The target was a zinc ribbon domain-containing protein from Actinomycetes, and the sequence used may represent just one domain of it. Its binding site lay mostly on beta strands, taking in Tyr6, Arg75, Thr76, Thr78, Ser80, Gln84, Val86, Thr88, Leu89 and the run from Gly92 to Thr96, with Ser8 and Asp91 in loops. All structures and binding outcomes described here are computational predictions, not experimental measurements.

Target sequence: MTHRVYCSICGRRFHRRTKTRRHVSYKFWWCETATRGKGNPCHAPQVRETELRRAITCVLDLGEWENDAVLEQVRTITISPNRQAVVTLEDGRVHTITLGEEN

The binder was a nanobody of 126 residues, numbered here sequentially along the chain rather than by an antibody scheme.

Starting design: QVQLVESGGGLVQAGDSLRLSCAASGRTSDFYYDGWFRQALGKEREFVAVILSFNGHTYYTDSVKGRFTISRDNAKNTVYLQMNSLKPEDTAVYYCAREDVTGVHNYRAANDYAYWGQGTQVTVSS

Backbone model:
């Protein structure tokens, strides 16, 4: 999914990052601009990798994450501040989906 | 509601360039896409190019890749189609269209676009 996750506000990509809390590590995605900035920062939400995968799996109507199927079908996912996402597929489909909250 | 007006069509020779414009007016949502379609005499309306408002990305039908470029001037609310290396096969009425993204849509499918211009004729002679 590298280079396929984008921010609807600034148009820049999300980066995959690791967060460790109470000795538990998890992967999340966050807008490049939100991680850099003072002044006028991007207010894009952080998205857990598990939630990103659930959303894409749902759009593709897969039983589980299948890396080759995802890379073959998904062009981009674009994330907005209200946790809405737009998935753009290689065949031209554009699918809106809600991302779950971060816990 | 959105109104779309195309301009820039005409008669040109094979190998020439032409730039089409699509001026949009009226209310626009945050998530939409603008497309160009064309219809040759006796044929169905076919997808040419699209630009997505929410990430700026562009996509093209295979027969125009490398020759046509879609772009958008947000200040003018105008979408352009730069057509280079024109061929007689590019002869058609060109339509711009816009669709608001509110669920599941396909930007290649003309039936999924709610707003259309009246079209502009492009004729490429050999």
């Amino acid at each position: 999914m590298t280079h396929r996750v984008y921010c609807s506000i600034c148009g820049r990509r999300f980066h995959r990052r690791t967060k460790t809390r109470r000795h538990v590590s998890y992967k999340f995605w966050w807008c490049e601009t939100a991680t850099r900035g003072k002044g006028n920062p991007c207010h894009a939400p952080q998205v857990r990798e598990t939630e990103l995968r659930r959303a894409i799996t749902c759009v593709l109507d897969l039983g589980e994450w299948e890396n080759d199927a995802v890379l073959e079908q998904v062009r981009t996912i674009t994330i907005s501040p209200n946790r809405q996402a737009v998935v753009t597929l290689e065949d031209g489909r554009v699918h809106t989906i809600t991302l779950g909250e971060e816990n | 509601q959105v109104q779309l007006v195309e301009s820039g069509g005409g008669l040109v020779q094979a190998g020439d360039s032409l730039r089409l414009s699509c001026a949009a007016s009226g209310r626009t949502s945050d998530f939409y896409y603008d497309g160009w379609f064309r219809q040759a005499l006796g044929k169905e309306r076919e997808f040419v190019a699209v630009i997505l408002s929410f990430n700026g990305h562009t996509y093209y039908t295979d027969s125009v890749k490398g020759r046509f470029t879609i772009s958008r001037d947000n200040a003018k609310n105008t979408v352009y189609l730069q057509m280079n290396s024109l061929k007689p096969e590019d002869t058609a009425v060109y339509y711009c269209a816009r669709e608001d993204v509110t669920g599941v849509h396909n930007y290649r499918a003309a039936n999924d676009y709610a707003y259309w211009g009246q079209g502009t004729q492009v004729t490429v002679s050999s």

In the starting model, the binder's CDR3 ran alongside a target strand, with Gly103, His105 and Tyr107 making backbone hydrogen bonds to the target's Thr96, Val94 and Gly92, respectively. Between them, Val104 lay against the target's His95, and Asn106 against its Gly92 and Arg93. Val101 touched the target's Val94, and Arg108 sat near its Arg75. From CDR1, Phe31 and Tyr33 rested on the target's Val86 and Val94. In CDR2, Phe54 covered the target's Thr78 and Val86, Asn55 hydrogen-bonded to Thr78, His57 met Tyr6, and Tyr59 leaned on Arg75.

The first variant, Arg108Gln in CDR3, was predicted to leave binding about the same. The binder's arginine had placed a positive charge close to the target's Arg75. Glutamine removed that pairing but only grazed the target's Asp91 and Gly92. Relieving the like charges was apparently not enough by itself, and the starting design remained the best so far.

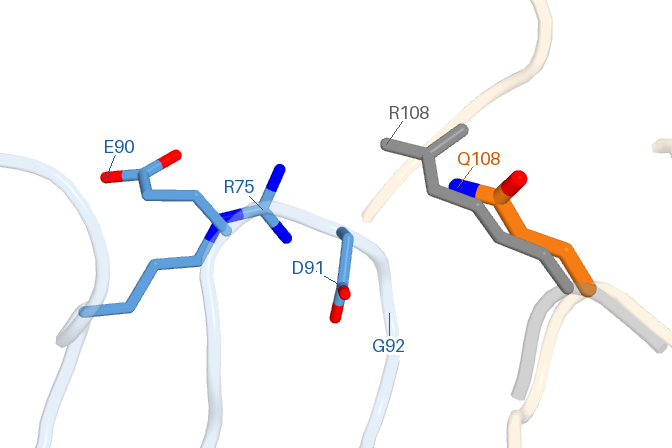
Arg108Gln is shown near the target's Arg75, Glu90, Asp91 and Gly92, with the old side chain gray, the new one orange and target residues blue. The close-ups each come from a single predicted structure, whose polar contacts are dashed; the description keeps to bonds found in a majority of the models.

Leu52Met/His105Phe, pairing a CDR2 edit with one in CDR3, was predicted to weaken binding. Leu52 had only brushed the target's Thr88, while His105 had shared a backbone hydrogen bond with its Val94. The variant could not be placed reliably on the target, so its new contacts were unknown. Neither edit could be singled out as the cause, and both were dropped.

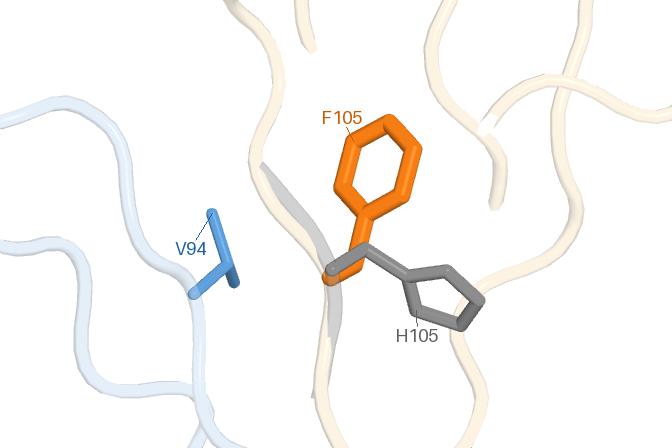
His105Phe is shown beside the target's Val94.

Predicted binding also weakened with Asn106Tyr. The binder's asparagine had nestled against the target's Gly92 and Arg93, between two CDR3 residues that paired with the target's backbone. No dependable binding geometry emerged for the tyrosine variant. A large ring may have been hard to fit where the chains ran so close, and asparagine stayed.

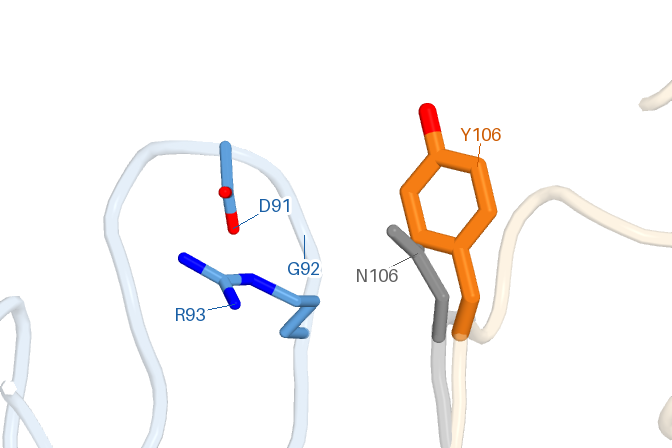
Asn106Tyr is shown with the target's Asp91, Gly92 and Arg93.

Asn106Glu, at the same position, was likewise predicted to weaken binding, and its placement was also uncertain. A negative charge might seem a good partner for the target's Arg93, but the acidic Asp91 was nearby too. Taken with the tyrosine result, this suggested that the position suited a compact, neutral side chain.

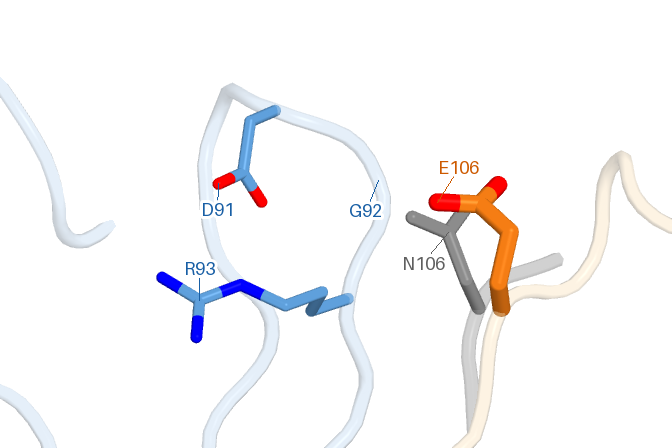
Asn106Glu is shown with the target's Asp91, Gly92 and Arg93.

Arg108Leu was predicted to strengthen binding. Like glutamine, leucine removed the positive charge near the target's Arg75, but it also settled against Gly92. Glycine has no side chain, which leaves its backbone open for a nonpolar group to cover. The contrast with glutamine suggested that this close fit mattered beyond the loss of charge. The variant became the best design so far, and Leu108 was carried forward.

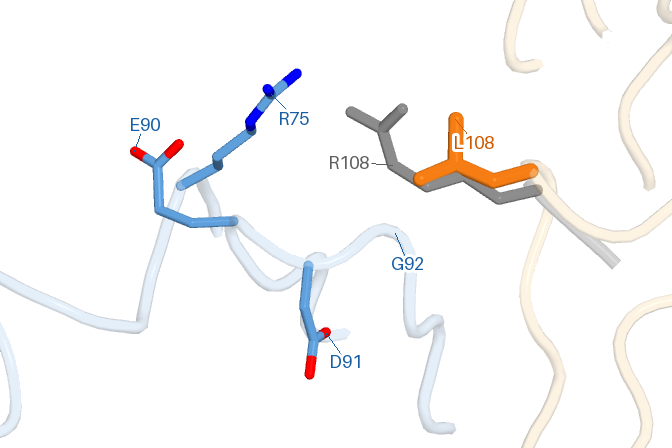
Arg108Leu is shown near the target's Arg75, Glu90, Asp91 and Gly92.

On that background, Asn106Asp/Tyr107Gln was predicted to weaken binding greatly. In the Leu108 design, Asn106 hydrogen-bonded to the backbone of the target's Asp91. Tyr107 hydrogen-bonded to the target's Arg75, paired with the Gly92 backbone, and lay against Gly92 and Val94. The variant had no trustworthy position on the target. Aspartate lacks asparagine's side-chain hydrogen bond donor, and glutamine lacks tyrosine's broad ring, so either edit could have contributed. Neither was kept.

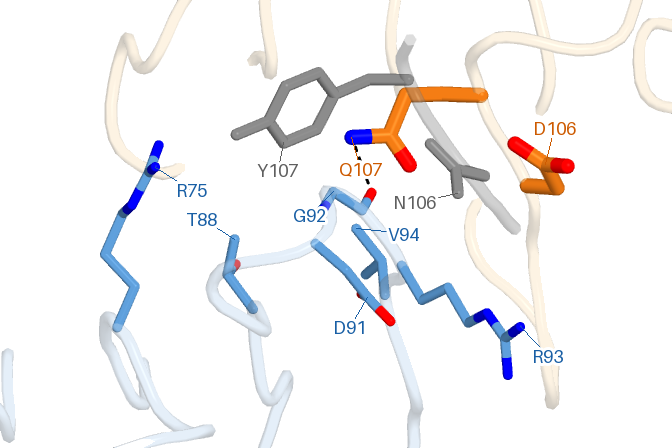
Tyr107Gln and Asn106Asp are shown with the target's Arg75, Thr88, Asp91, Gly92, Arg93 and Val94.

With Tyr59Val in CDR2, the prediction was for weaker binding. Valine still touched the target's Arg75, and the binder even gained contacts elsewhere: Phe31 with Ser8, Phe54 with Thr88, and Asn55 with Tyr6. The contacts alone therefore did not explain the loss. An aromatic ring can lie along an arginine side chain in a way that valine cannot, which may have favored the retained tyrosine.

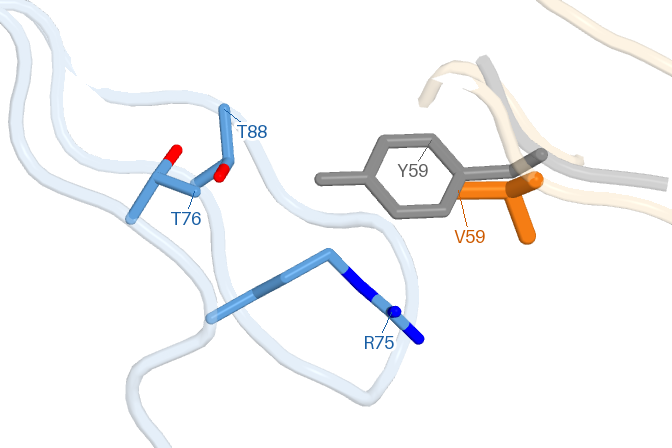
Tyr59Val is shown near the target's Arg75, Thr76 and Thr88.

Tyr33His/Phe54Arg, spanning CDR1 and CDR2, brought a large drop in predicted binding. Tyr33 had rested on the target's Val94, while Phe54 had stretched across its Thr78, Val86 and Val94. The variant did not settle into a reliable arrangement. Both edits put more polar groups over a largely nonpolar patch, a plausible cost, although their separate effects were unknown. Both were discarded.

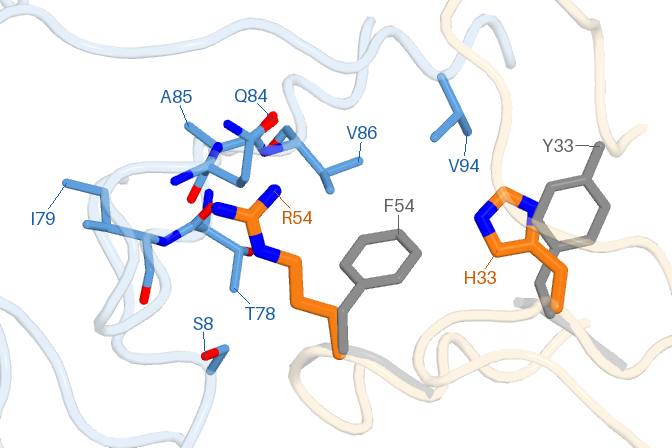
Phe54Arg and Tyr33His are laid onto the earlier design's pose, with the target's Ser8, Thr78, Ile79, Gln84, Ala85, Val86 and Val94.

His105Ser in CDR3 was predicted to strengthen binding. Serine kept the backbone hydrogen bond that histidine had made with the target's Val94. Nearby, the binder's Asn106 gained contact with Arg93, while Tyr107 lost its contact with Val94. Because position 105 bound through its backbone, a smaller side chain may have let the loop sit more comfortably, though the contacts did not establish this. The design with Ser105 and Leu108 became the best so far.

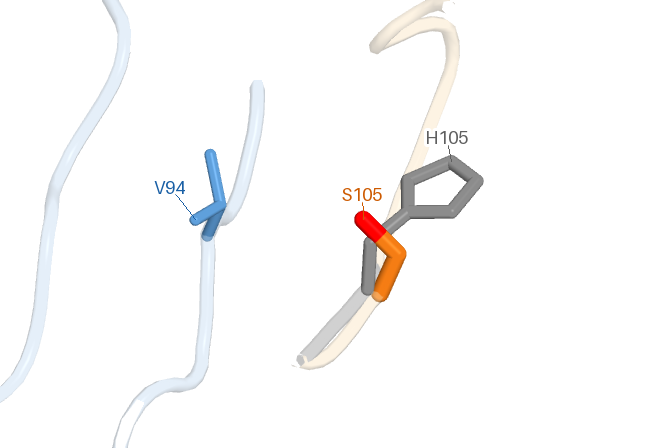
His105Ser is shown beside the target's Val94.

Tyr59Trp came next and was predicted to weaken binding. Tryptophan lay against the target's Arg75 as tyrosine had, while the binder's Phe31 picked up Ser8 and its Val101 picked up Val86. These contacts offered no clear reason for the decline. With both a smaller and a larger replacement faring worse, tyrosine's particular size and shape seemed to matter, and it was retained.

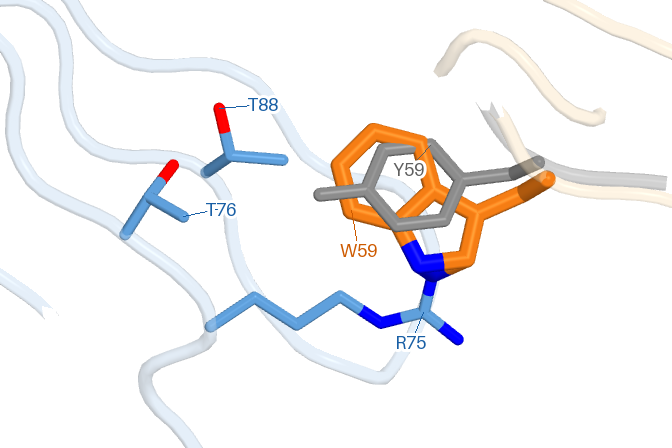
Tyr59Trp is shown near the target's Arg75, Thr76 and Thr88.

Gly103Leu in CDR3 made little difference to predicted binding. Leucine preserved the backbone pairing with the target's Thr96, added further hydrogen bonding to that residue, and laid its side chain against His95. The binder's Val101 and Thr102 also engaged Thr96, and Phe31 reached Gln84. There was evidently room for leucine, but the fuller interface did not translate into a gain, so the edit was not adopted.

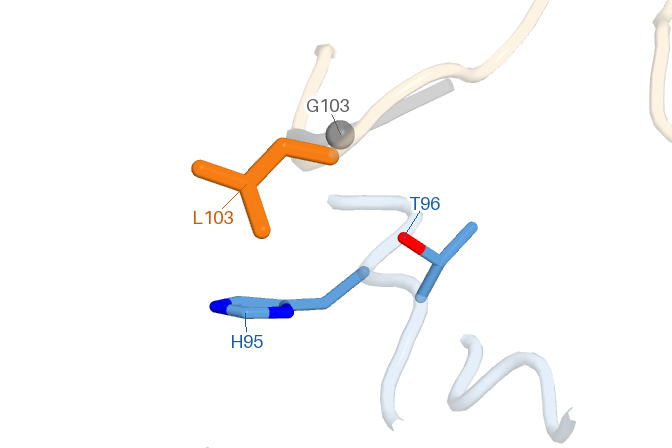
Gly103Leu is shown with the target's His95 and Thr96.

The combination Tyr59Trp/Gly103Leu was predicted to weaken binding sharply. Tyr59 had contacted the target's Arg75 and Gly103 its Thr96, but the variant's placement was too uncertain to show what became of either contact. Tryptophan was the likelier liability given the single edits, yet the pair fared worse than either alone. The best design so far was unchanged.

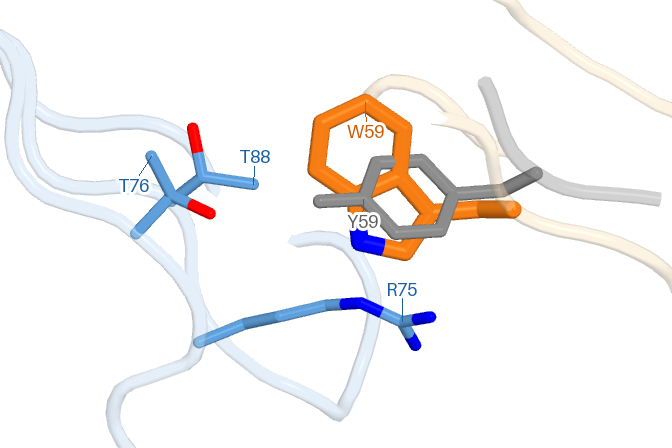
Tyr59Trp is shown in this double variant with the target's Arg75, Thr76 and Thr88.

Ser53Asp/Ala114Ser left predicted binding essentially unchanged. Neither position, the first in CDR2 and the second in CDR3, contacted the target consistently before or after editing. The binder's Phe31 gained contact with Gln84 and its Val101 with Thr96, without evident benefit. Both edits were set aside.

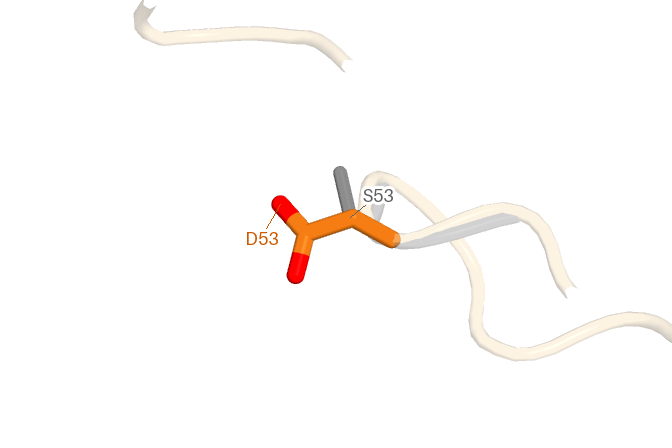
Ser53Asp is shown with no target residue close enough to be drawn.

Weaker binding was predicted for Tyr33Glu. The tyrosine ring had covered the target's Val94, whereas glutamate hardly reached it. New contacts from the binder's Phe31 to Gln84 and Thr96 did not compensate. A carboxylate is a poor partner for valine's hydrocarbon side chain, so the loss of nonpolar cover was a likely explanation, and the edit was dropped.

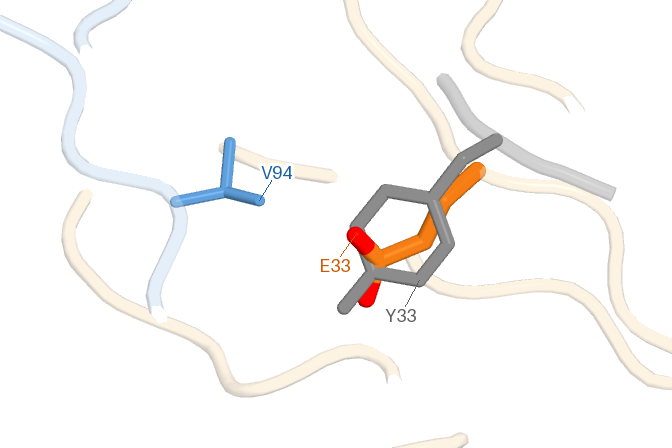
Tyr33Glu is shown beside the target's Val94.

Leu52Phe in CDR2 was predicted to bind about as well as the best design so far. Where leucine had only skimmed the target's Thr88, phenylalanine lay against both Thr88 and Val94, and the binder's Phe54 also reached Thr88. The ring was accommodated, but the contacts did not reveal why it brought no advantage. Leucine stayed.

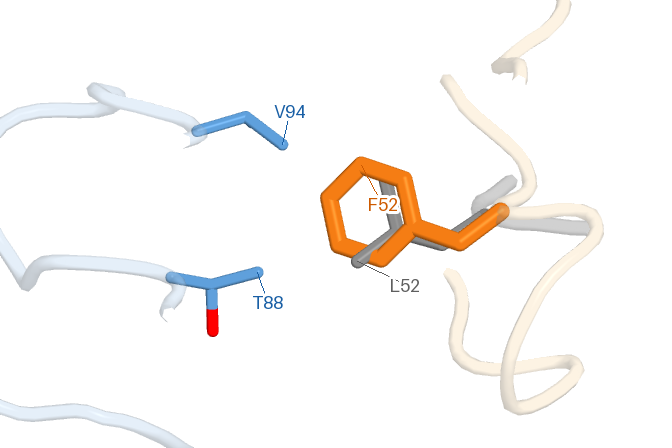
Leu52Phe is shown with the target's Thr88 and Val94.

Tyr33Phe/Gly103Leu was predicted to strengthen binding. Phe33 kept an aromatic ring on the target's Val94 while shedding tyrosine's hydroxyl, which may have suited that nonpolar surface. Leu103 again lay against His95 and hydrogen-bonded to Thr96 through its backbone, with the accompanying contacts from Val101 and Thr102 to Thr96 and from Phe31 to Gln84. Since Gly103Leu alone had been neutral, the gain seemed to need Phe33, but whether Phe33 would suffice alone was not tested. Both edits joined Ser105 and Leu108 in the best design so far.

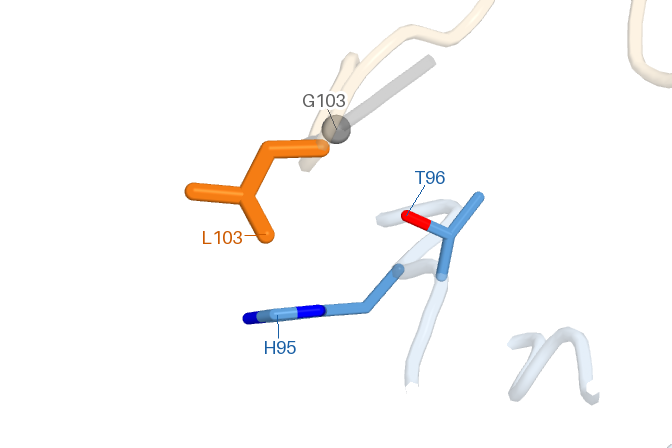
Gly103Leu is shown in this double variant with the target's His95 and Thr96.

Applied to this updated design, Tyr59Trp was predicted to weaken binding substantially. Tryptophan touched the target's Thr88 as well as Arg75, but the binder shifted on the target. Its Phe31 and Phe54 both left Val86 and met Ser8, Phe31 also lost Gln84, and His57 gained Thr76. The larger ring appeared to win a local contact at the expense of the aromatic cover over Val86, and it was not kept.

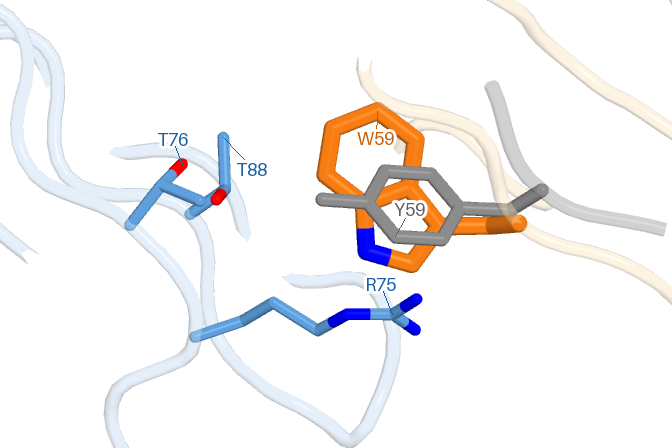
Tyr59Trp is shown on the Phe33 and Leu103 background with the target's Arg75, Thr76 and Thr88.

Tyr59Trp/Asn111Ser was also predicted to weaken binding greatly. Position 111 in CDR3 had no lasting contact with the target as either residue. Trp59 stayed against Arg75, but the binder moved again. Its Phe31 exchanged Ser80 and Gln84 for Thr78, Phe54 exchanged Val86 for Gly11, and His57 reached Thr76. The resemblance to the single tryptophan variant pointed to Trp59 as the main cause, with no sign of rescue by serine. Both edits were left behind.

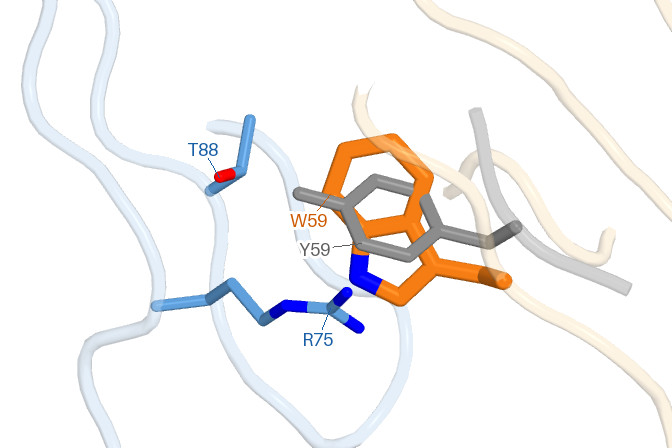
Tyr59Trp is shown in this double variant with the target's Arg75 and Thr88.

Thr28Ser in CDR1 had no appreciable effect on predicted binding. Neither threonine nor serine made sustained contact with the target, so losing a methyl group there probably mattered little. Threonine was retained.

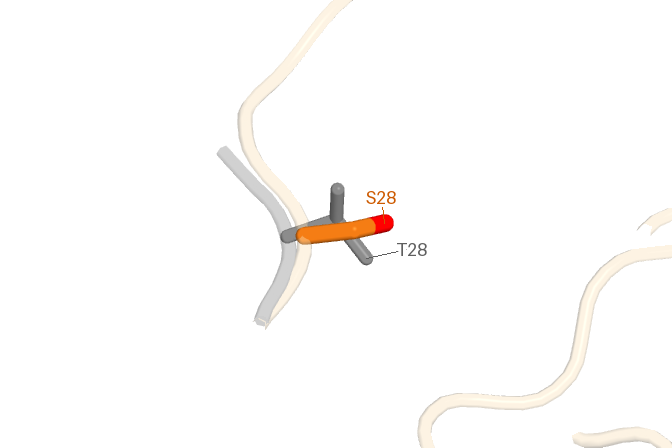
Thr28Ser is shown with no target residue close enough to be drawn.

The best design overall carried Tyr33Phe/Gly103Leu/His105Ser/Arg108Leu. It was predicted to bind far more strongly than the starting design, although confidence in its modelled interface was only moderate.

Final design: QVQLVESGGGLVQAGDSLRLSCAASGRTSDFYFDGWFRQALGKEREFVAVILSFNGHTYYTDSVKGRFTISRDNAKNTVYLQMNSLKPEDTAVYYCAREDVTLVSNYLAANDYAYWGQGTQVTVSS

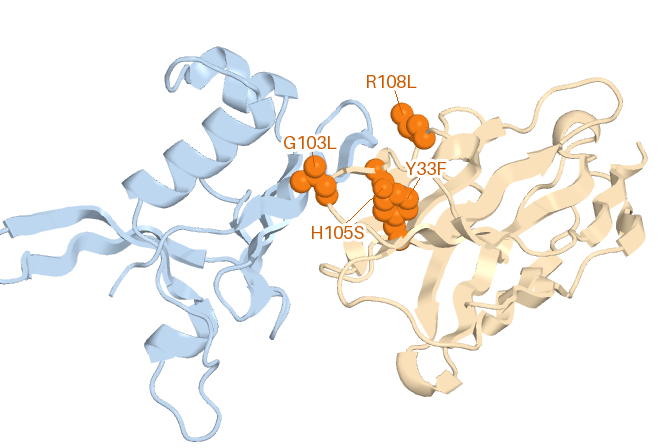
The whole final complex is shown with the target pale blue, the binder pale orange and the side chains that differ from the start as orange spheres.

Against this target, the predictions favored a CDR3 paired with the strand from Gly92 to Thr96 through the backbones of binder positions 103, 105 and 107. Along that stretch, they preferred a small serine at 105, a compact, neutral asparagine at 106, and a nonpolar leucine at 108 over the target's Gly92. Tyr107 was replaced only alongside another edit, in a variant that fared much worse. Leucine at 103 fitted against the target's His95, but was part of a predicted gain only together with Phe33.

Beside that strand, the predictions favored aromatic cover for the target's Val86 and Val94, supplied by the binder's Phe31, Phe33 and Phe54. The binder's Asn55 added a hydrogen bond to Thr78, and tyrosine was the preferred residue of those tried at position 59, against the target's Arg75. The predictions argued against charged groups over the valine patch, bulky or acidic residues at 106, and valine or tryptophan at 59. Extra contacts alone were no guarantee of stronger predicted binding, especially when they came with a shift that drew the binder's rings away from Val86.